The target is a DUF3006 domain-containing protein from Bacillota.

Target sequence: MKYTIDRFEGKWAVCEGENGKMVNIEKSKLPKSARAGDVIVQENGQFRVNKKETEKRRKEIEELMSEIFEK

Starting nanobody, numbered sequentially along the chain: QVQLVEYGGGSVQAGGYLRLSCVASGSIRSFGFTGWYRQAPGKERELVASIFSNWLTAYADSVKGRFTISRDNAKNTVYLQMNSLKPEDTAVYYCAARNGNLRKYKYWGQGTQVTVSS

All structures here are computer models, and every binding outcome is a prediction drawn from them, not a measurement.

## Variant 1: T34V/S53G

The binder's T34 in CDR1 and S53 in CDR2 have no known contacts, since the starting nanobody has no reliable pose. What is the predicted verdict on T34V/S53G: tighter, looser, or the same binding?

Tighter, and this becomes the parent sequence. G53 grazes the target's D6, while V34 makes no steady contact. Glycine may let the loop settle, but neither edit can be credited alone.

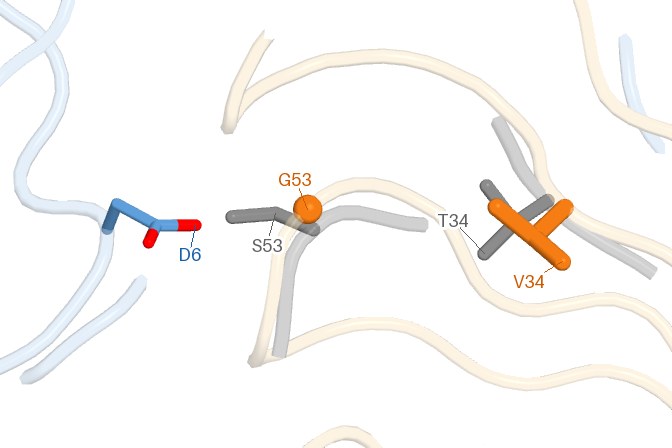
T34V/S53G near the target's D6, with old side chains gray, new ones orange and target residues blue. Each close-up shows one of several predicted models, with close polar atoms joined by dashes; the text counts only contacts that most of the models share.

## Variant 2: G53P

The binder's G53 only brushes the target's D6. Assume G53P is introduced: is binding predicted to drop?

Yes, sharply, and the parent stays. The model finds no dependable pose. Proline restricts the backbone and may forbid a shape CDR2 needs.

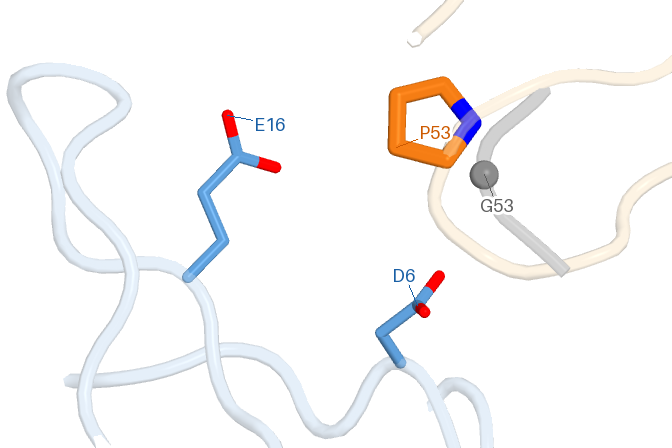
G53P laid onto the parent's pose, with the target's D6 and E16.

## Variant 3: W55T

W55 in CDR2 lies against the target's T4, D6, A36, G37, R58 and I61. Is W55T predicted to strengthen or weaken binding?

To weaken it greatly, so W55 stays. No convincing pose remains, probably because threonine cannot cover the broad surface that the indole ring does.

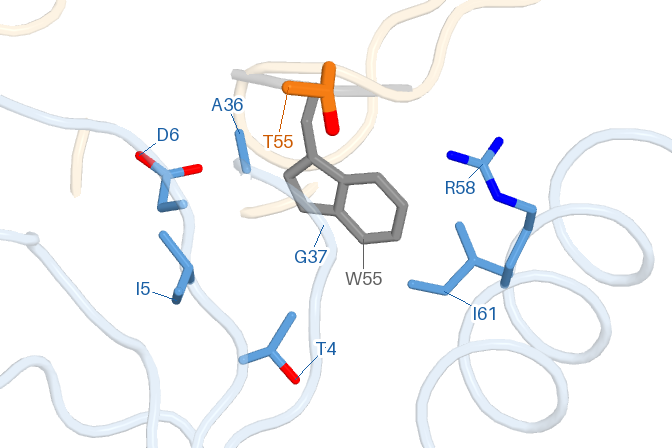
W55T laid onto the parent's pose, with target residues including T4, D6, R58 and I61.

## Variant 4: F33I/G53S

F33 in CDR1 rests on the target's helical I61, L64, M65 and I68, and the binder's G53 grazes the target's D6. How would predicted binding shift with F33I/G53S?

It would weaken severely, and both edits are dropped. The pose becomes uncertain. Isoleucine may span this hydrophobic patch less well than a ring, though serine could share the blame.

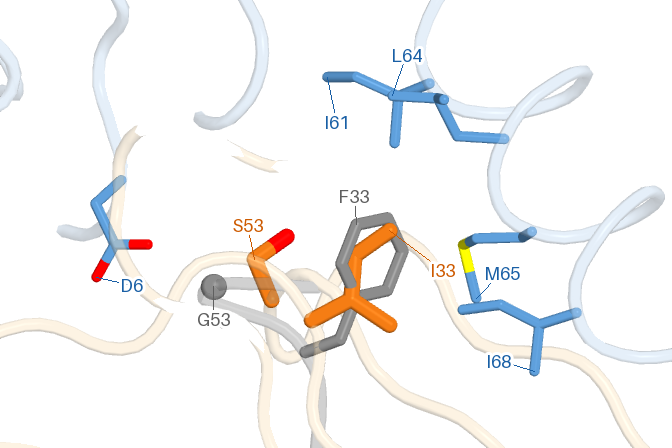
F33I/G53S with the target's D6, I61, L64, M65 and I68.

## Variant 5: G53N/N54K

In CDR2, next to G53 and its light touch on the target's D6, N54 forms a backbone hydrogen bond to D6 and packs against D6 and R7. Is G53N/N54K expected to bind worse?

Yes, far worse, and the parent stands. No reliable pose emerges. Lysine might be repelled by the target's R7, or losing glycine might strain the loop.

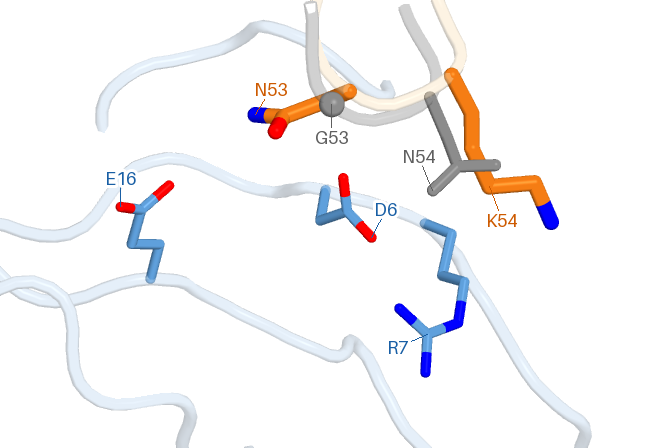
G53N/N54K with the target's D6, R7 and E16.

## Variant 6: I51L/F52G

In CDR2, I51 skims the target's M65 and F52 leans on its I61. Up, down, or flat: predicted binding after I51L/F52G?

Far down, so neither edit is kept. The binder cannot be placed with confidence. Removing an entire ring seems likelier to matter than exchanging similar aliphatic residues, but the two are not separated.

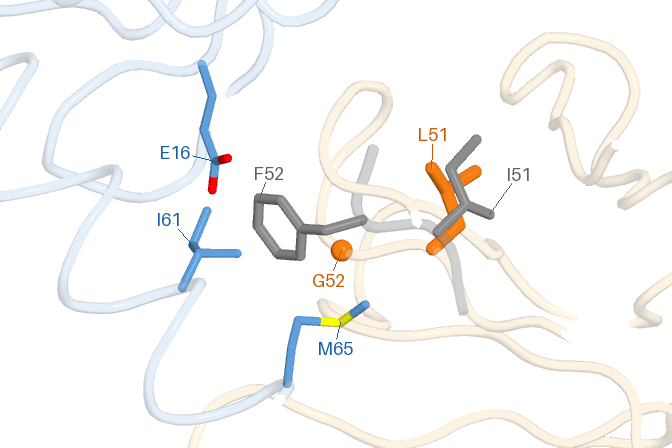
I51L/F52G with the target's E16, I61 and M65.

## Variant 7: R98F

R98 in CDR3 packs against the target's I68. Is the predicted verdict on R98F tighter, looser, or the same binding?

Tighter, and R98F joins the parent sequence. F98 touches the target's I68 and F69, and the binder's F33 now reaches F69 too, although its N73 loses contact with the target's R7. A nonpolar ring probably suits this greasy stretch of helix better than a charged group.

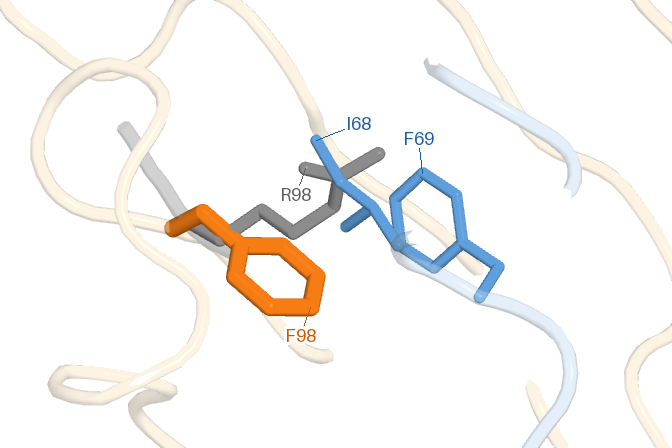
R98F with the target's I68 and F69, the old binder laid onto the new pose.

## Variant 8: F52Y/G53D

The binder's F52 sits against the target's I61, and its G53 lightly meets the target's D6. Suppose F52Y/G53D is introduced: is binding predicted to drop?

Yes, steeply, and the parent is unchanged. There is no trustworthy pose. Aspartate beside the acidic D6 could be repelled, but this pair alone cannot show which edit is responsible.

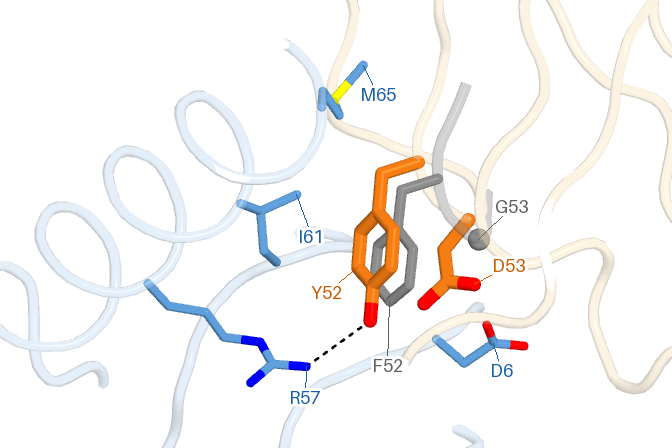
F52Y/G53D with the target's D6, R57, I61 and M65.

## Variant 9: S30E

S30 in CDR1 has no steady contact with the target. Is S30E predicted to strengthen or weaken binding?

Neither: it stays about the same, and S30 is retained. E30 also finds no partner, which likely explains the indifference. Elsewhere, the binder's N73 regains the target's R7.

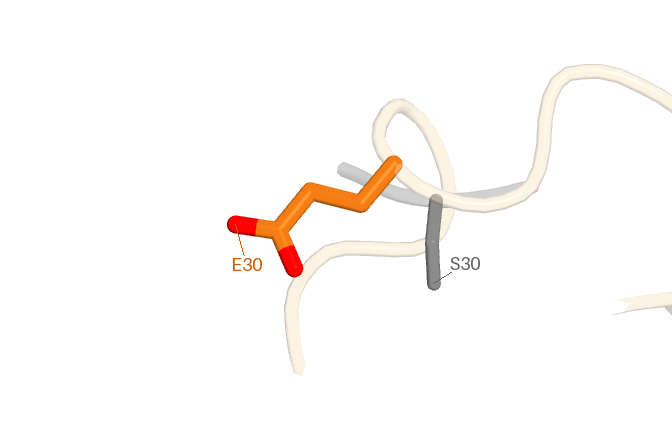
S30E, with no target residue close enough to draw.

## Variant 10: L56T

L56 in CDR2 nestles among the target's R58, I61, E62 and M65. How would predicted binding shift if the binder took on L56T?

It would weaken greatly, so L56 stays. The model no longer settles on a pose. Threonine is probably too short and polar to fill this space on the helix.

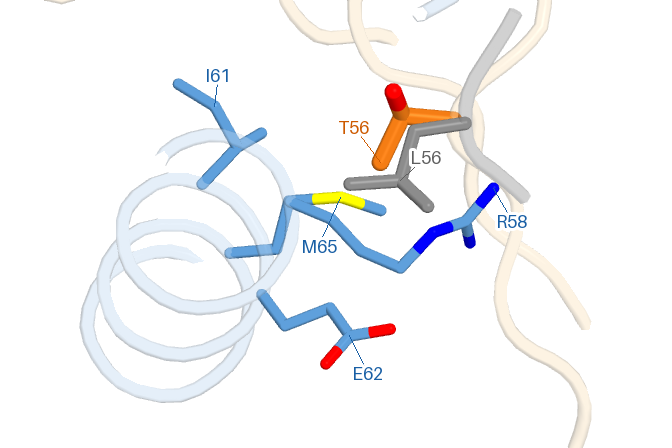
L56T laid onto the parent's pose, with the target's R58, I61, E62 and M65.

## Variant 11: R103T

R103 in CDR3 forms a salt bridge with the target's E67. Is R103T expected to bind worse?

No, about equally, and the parent keeps R103. T103 has no lasting contact, so the bridge apparently adds little, as is common for charge pairs exposed to water.

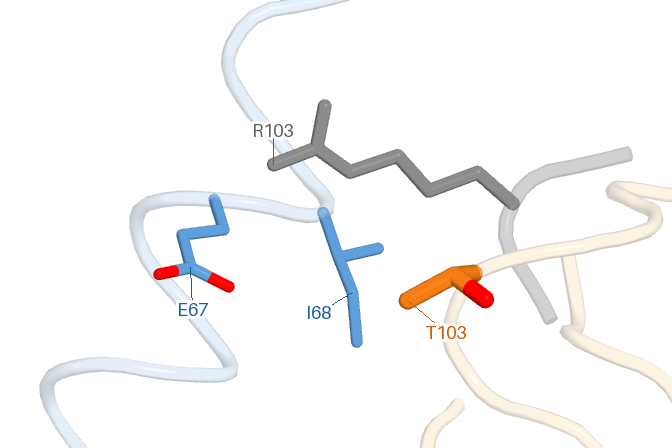
R103T with the target's E67 and I68.

## Variant 12: F52Y

The binder's F52 contacts the target's I61. Up, down, or flat: predicted binding after F52Y alone?

Up, and the edit enters the parent sequence. Y52 keeps I61 and adds hydrogen bonds to the target's E16 and R57, while the binder's N73 again meets the target's R7. The hydroxyl likely adds polar partners without sacrificing ring packing. This also points to G53D as the problem in variant 8.

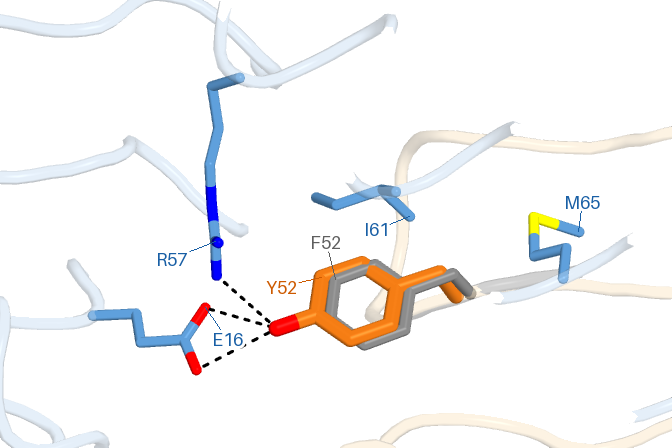
F52Y with the target's E16, R57, I61 and M65.

## Variant 13: A58H

The binder's A58 in CDR2 just reaches the target's M65. What is the predicted verdict on A58H: tighter, looser, or the same?

Tighter, and A58H is carried forward. H58 still only grazes M65, so the contacts do not explain the gain.

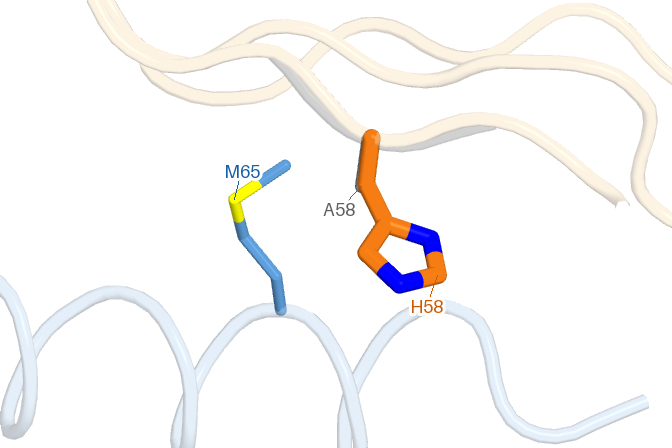
A58H with the target's M65.

## Variant 14: G53Y

The binder's G53 makes only glancing contact with the target's D6. Assume G53Y is introduced: is binding predicted to drop?

Yes, and glycine stays. Y53 finds the target's M22, but the binder's F33 loses the target's I61. Fitting in the bulky ring may shift the binder off more useful contacts.

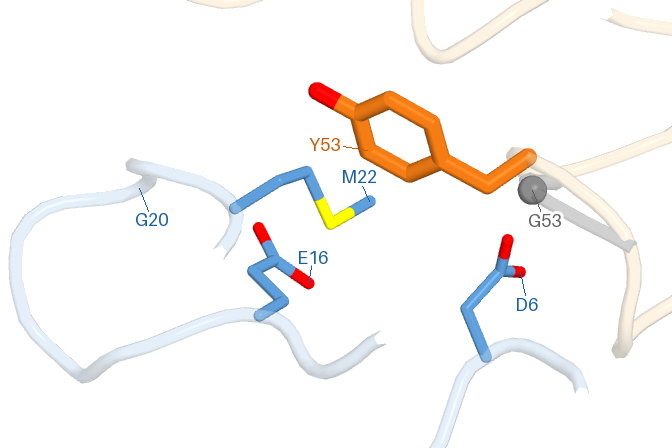
G53Y with the target's D6, E16, G20 and M22.

## Variant 15: G53S/F98H

The binder's G53 brushes the target's D6, and its F98 lies on the target's I68 and F69. Is G53S/F98H predicted to strengthen or weaken binding?

To weaken it greatly, and both edits are set aside. S53 gains a hydrogen bond to D6, while H98 keeps I68 but loses F69. Poorer hydrophobic packing, the loss of glycine, or both may outweigh the new bond.

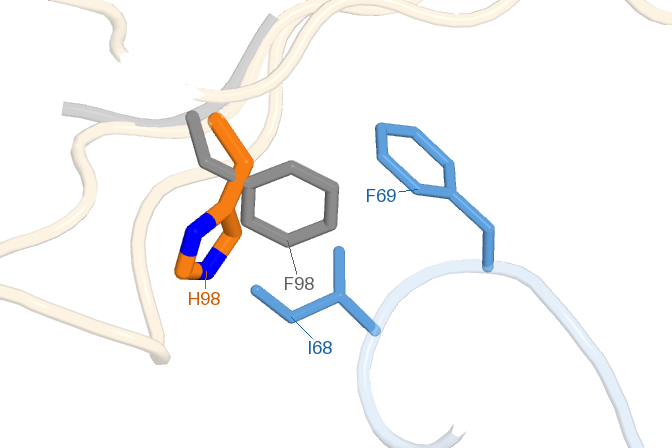
F98H from the G53S/F98H variant, with the target's I68 and F69.

## Variant 16: L56F

The binder's L56 touches the target's R58, I61, E62 and M65. How would predicted binding shift with L56F?

It would hardly shift, and leucine remains. F56 has the same partners, while the binder's S50 and W55 pick up the target's M65 and R57, respectively. Given the threonine result, this position seems to need hydrophobic bulk, with leucine supplying enough.

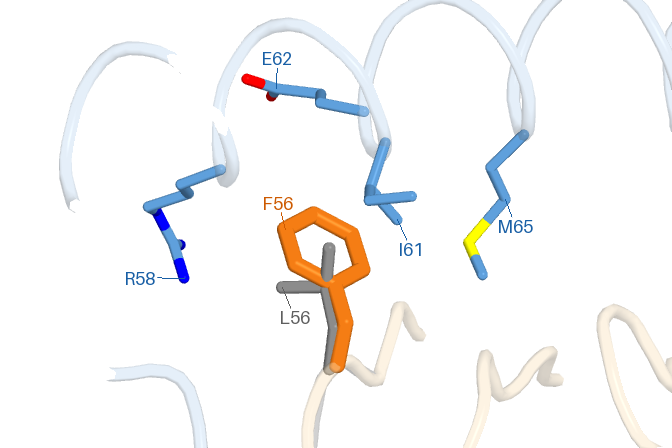
L56F with the target's R58, I61, E62 and M65.

## Variant 17: K104E

K104 in CDR3 makes no stable contact with the target. Is K104E expected to bind worse?

No, about equally, and the parent is kept. E104 likewise has no steady partner, so the reversed charge probably lies too far away to matter.

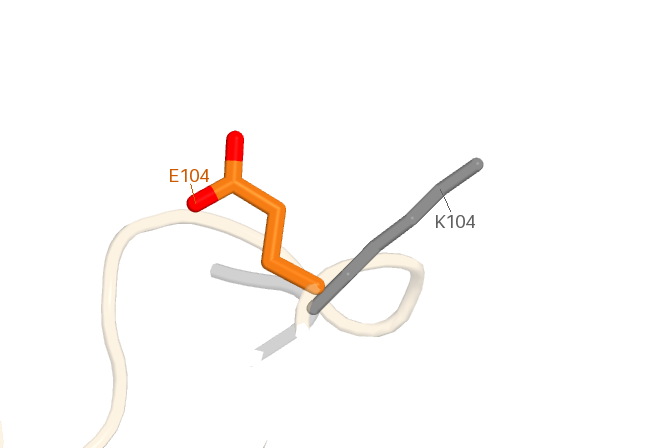
K104E, with no target residue near enough to show.

## Variant 18: Y52M

The binder's Y52 hydrogen-bonds to the target's E16 and R57 and packs against its I61. Up, down, or flat: predicted binding after Y52M?

Far down, so Y52 stays. No credible pose survives. Phenylalanine held a pose without a hydroxyl, which suggests that flexible methionine lacks the support of a rigid aromatic ring.

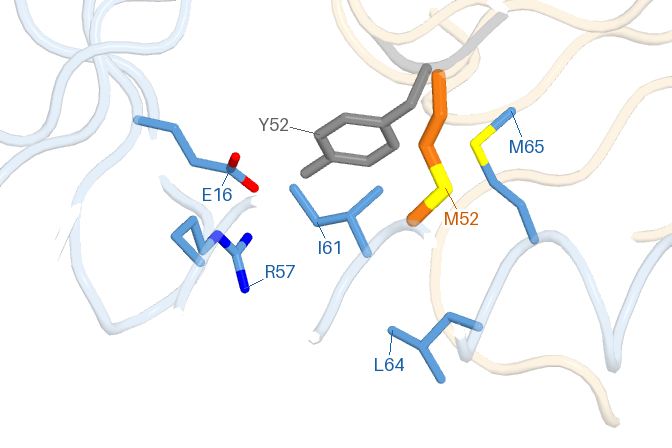
Y52M laid onto the parent's pose, with target residues including E16, R57 and I61.

## What this target wants

The best design is variant 13, carrying T34V/F52Y/S53G/A58H/R98F. It has a confidently modeled interface and is predicted to bind far better than the start.

Final sequence: QVQLVEYGGGSVQAGGYLRLSCVASGSIRSFGFVGWYRQAPGKERELVASIYGNWLTHYADSVKGRFTISRDNAKNTVYLQMNSLKPEDTAVYYCAAFNGNLRKYKYWGQGTQVTVSS

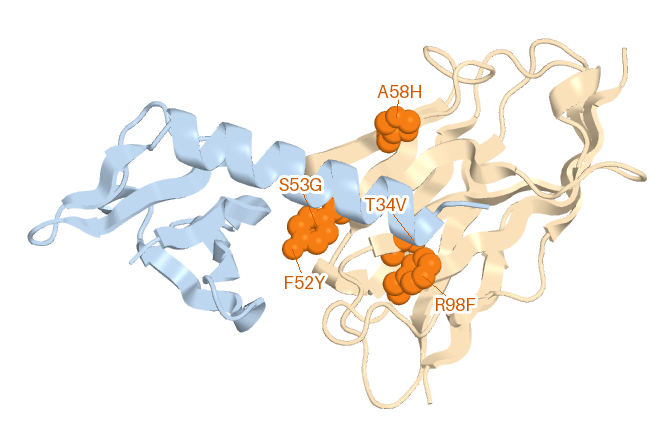
The final complex, with the target pale blue, the binder pale orange and side chains that differ from the start as orange spheres.

The predictions favor hydrophobic cover for the target's helical I61, L64, M65, I68 and F69. The binder's F33 and F98 supply rings, and position 56 takes leucine or phenylalanine. Binder residues Y37, L47 and S50 also meet the target's F69, with Y37 hydrogen-bonding to its backbone, though these are untested.

In CDR2, the models favor tryptophan at 55, bridging the target's strands and helix, and tyrosine at 52, combining packing with hydrogen bonds to the target's E16 and R57. The binder's N54 holds the target's D6 and R7, and no replacement tried improves on glycine at 53. Histidine at binder position 58 helps for unclear reasons.

The predictions argue against small polar residues at binder positions 55 and 56, losing the ring at 52, and proline, aspartate or tyrosine at 53. The charge edits tried at 30, 103 and 104 make little predicted difference.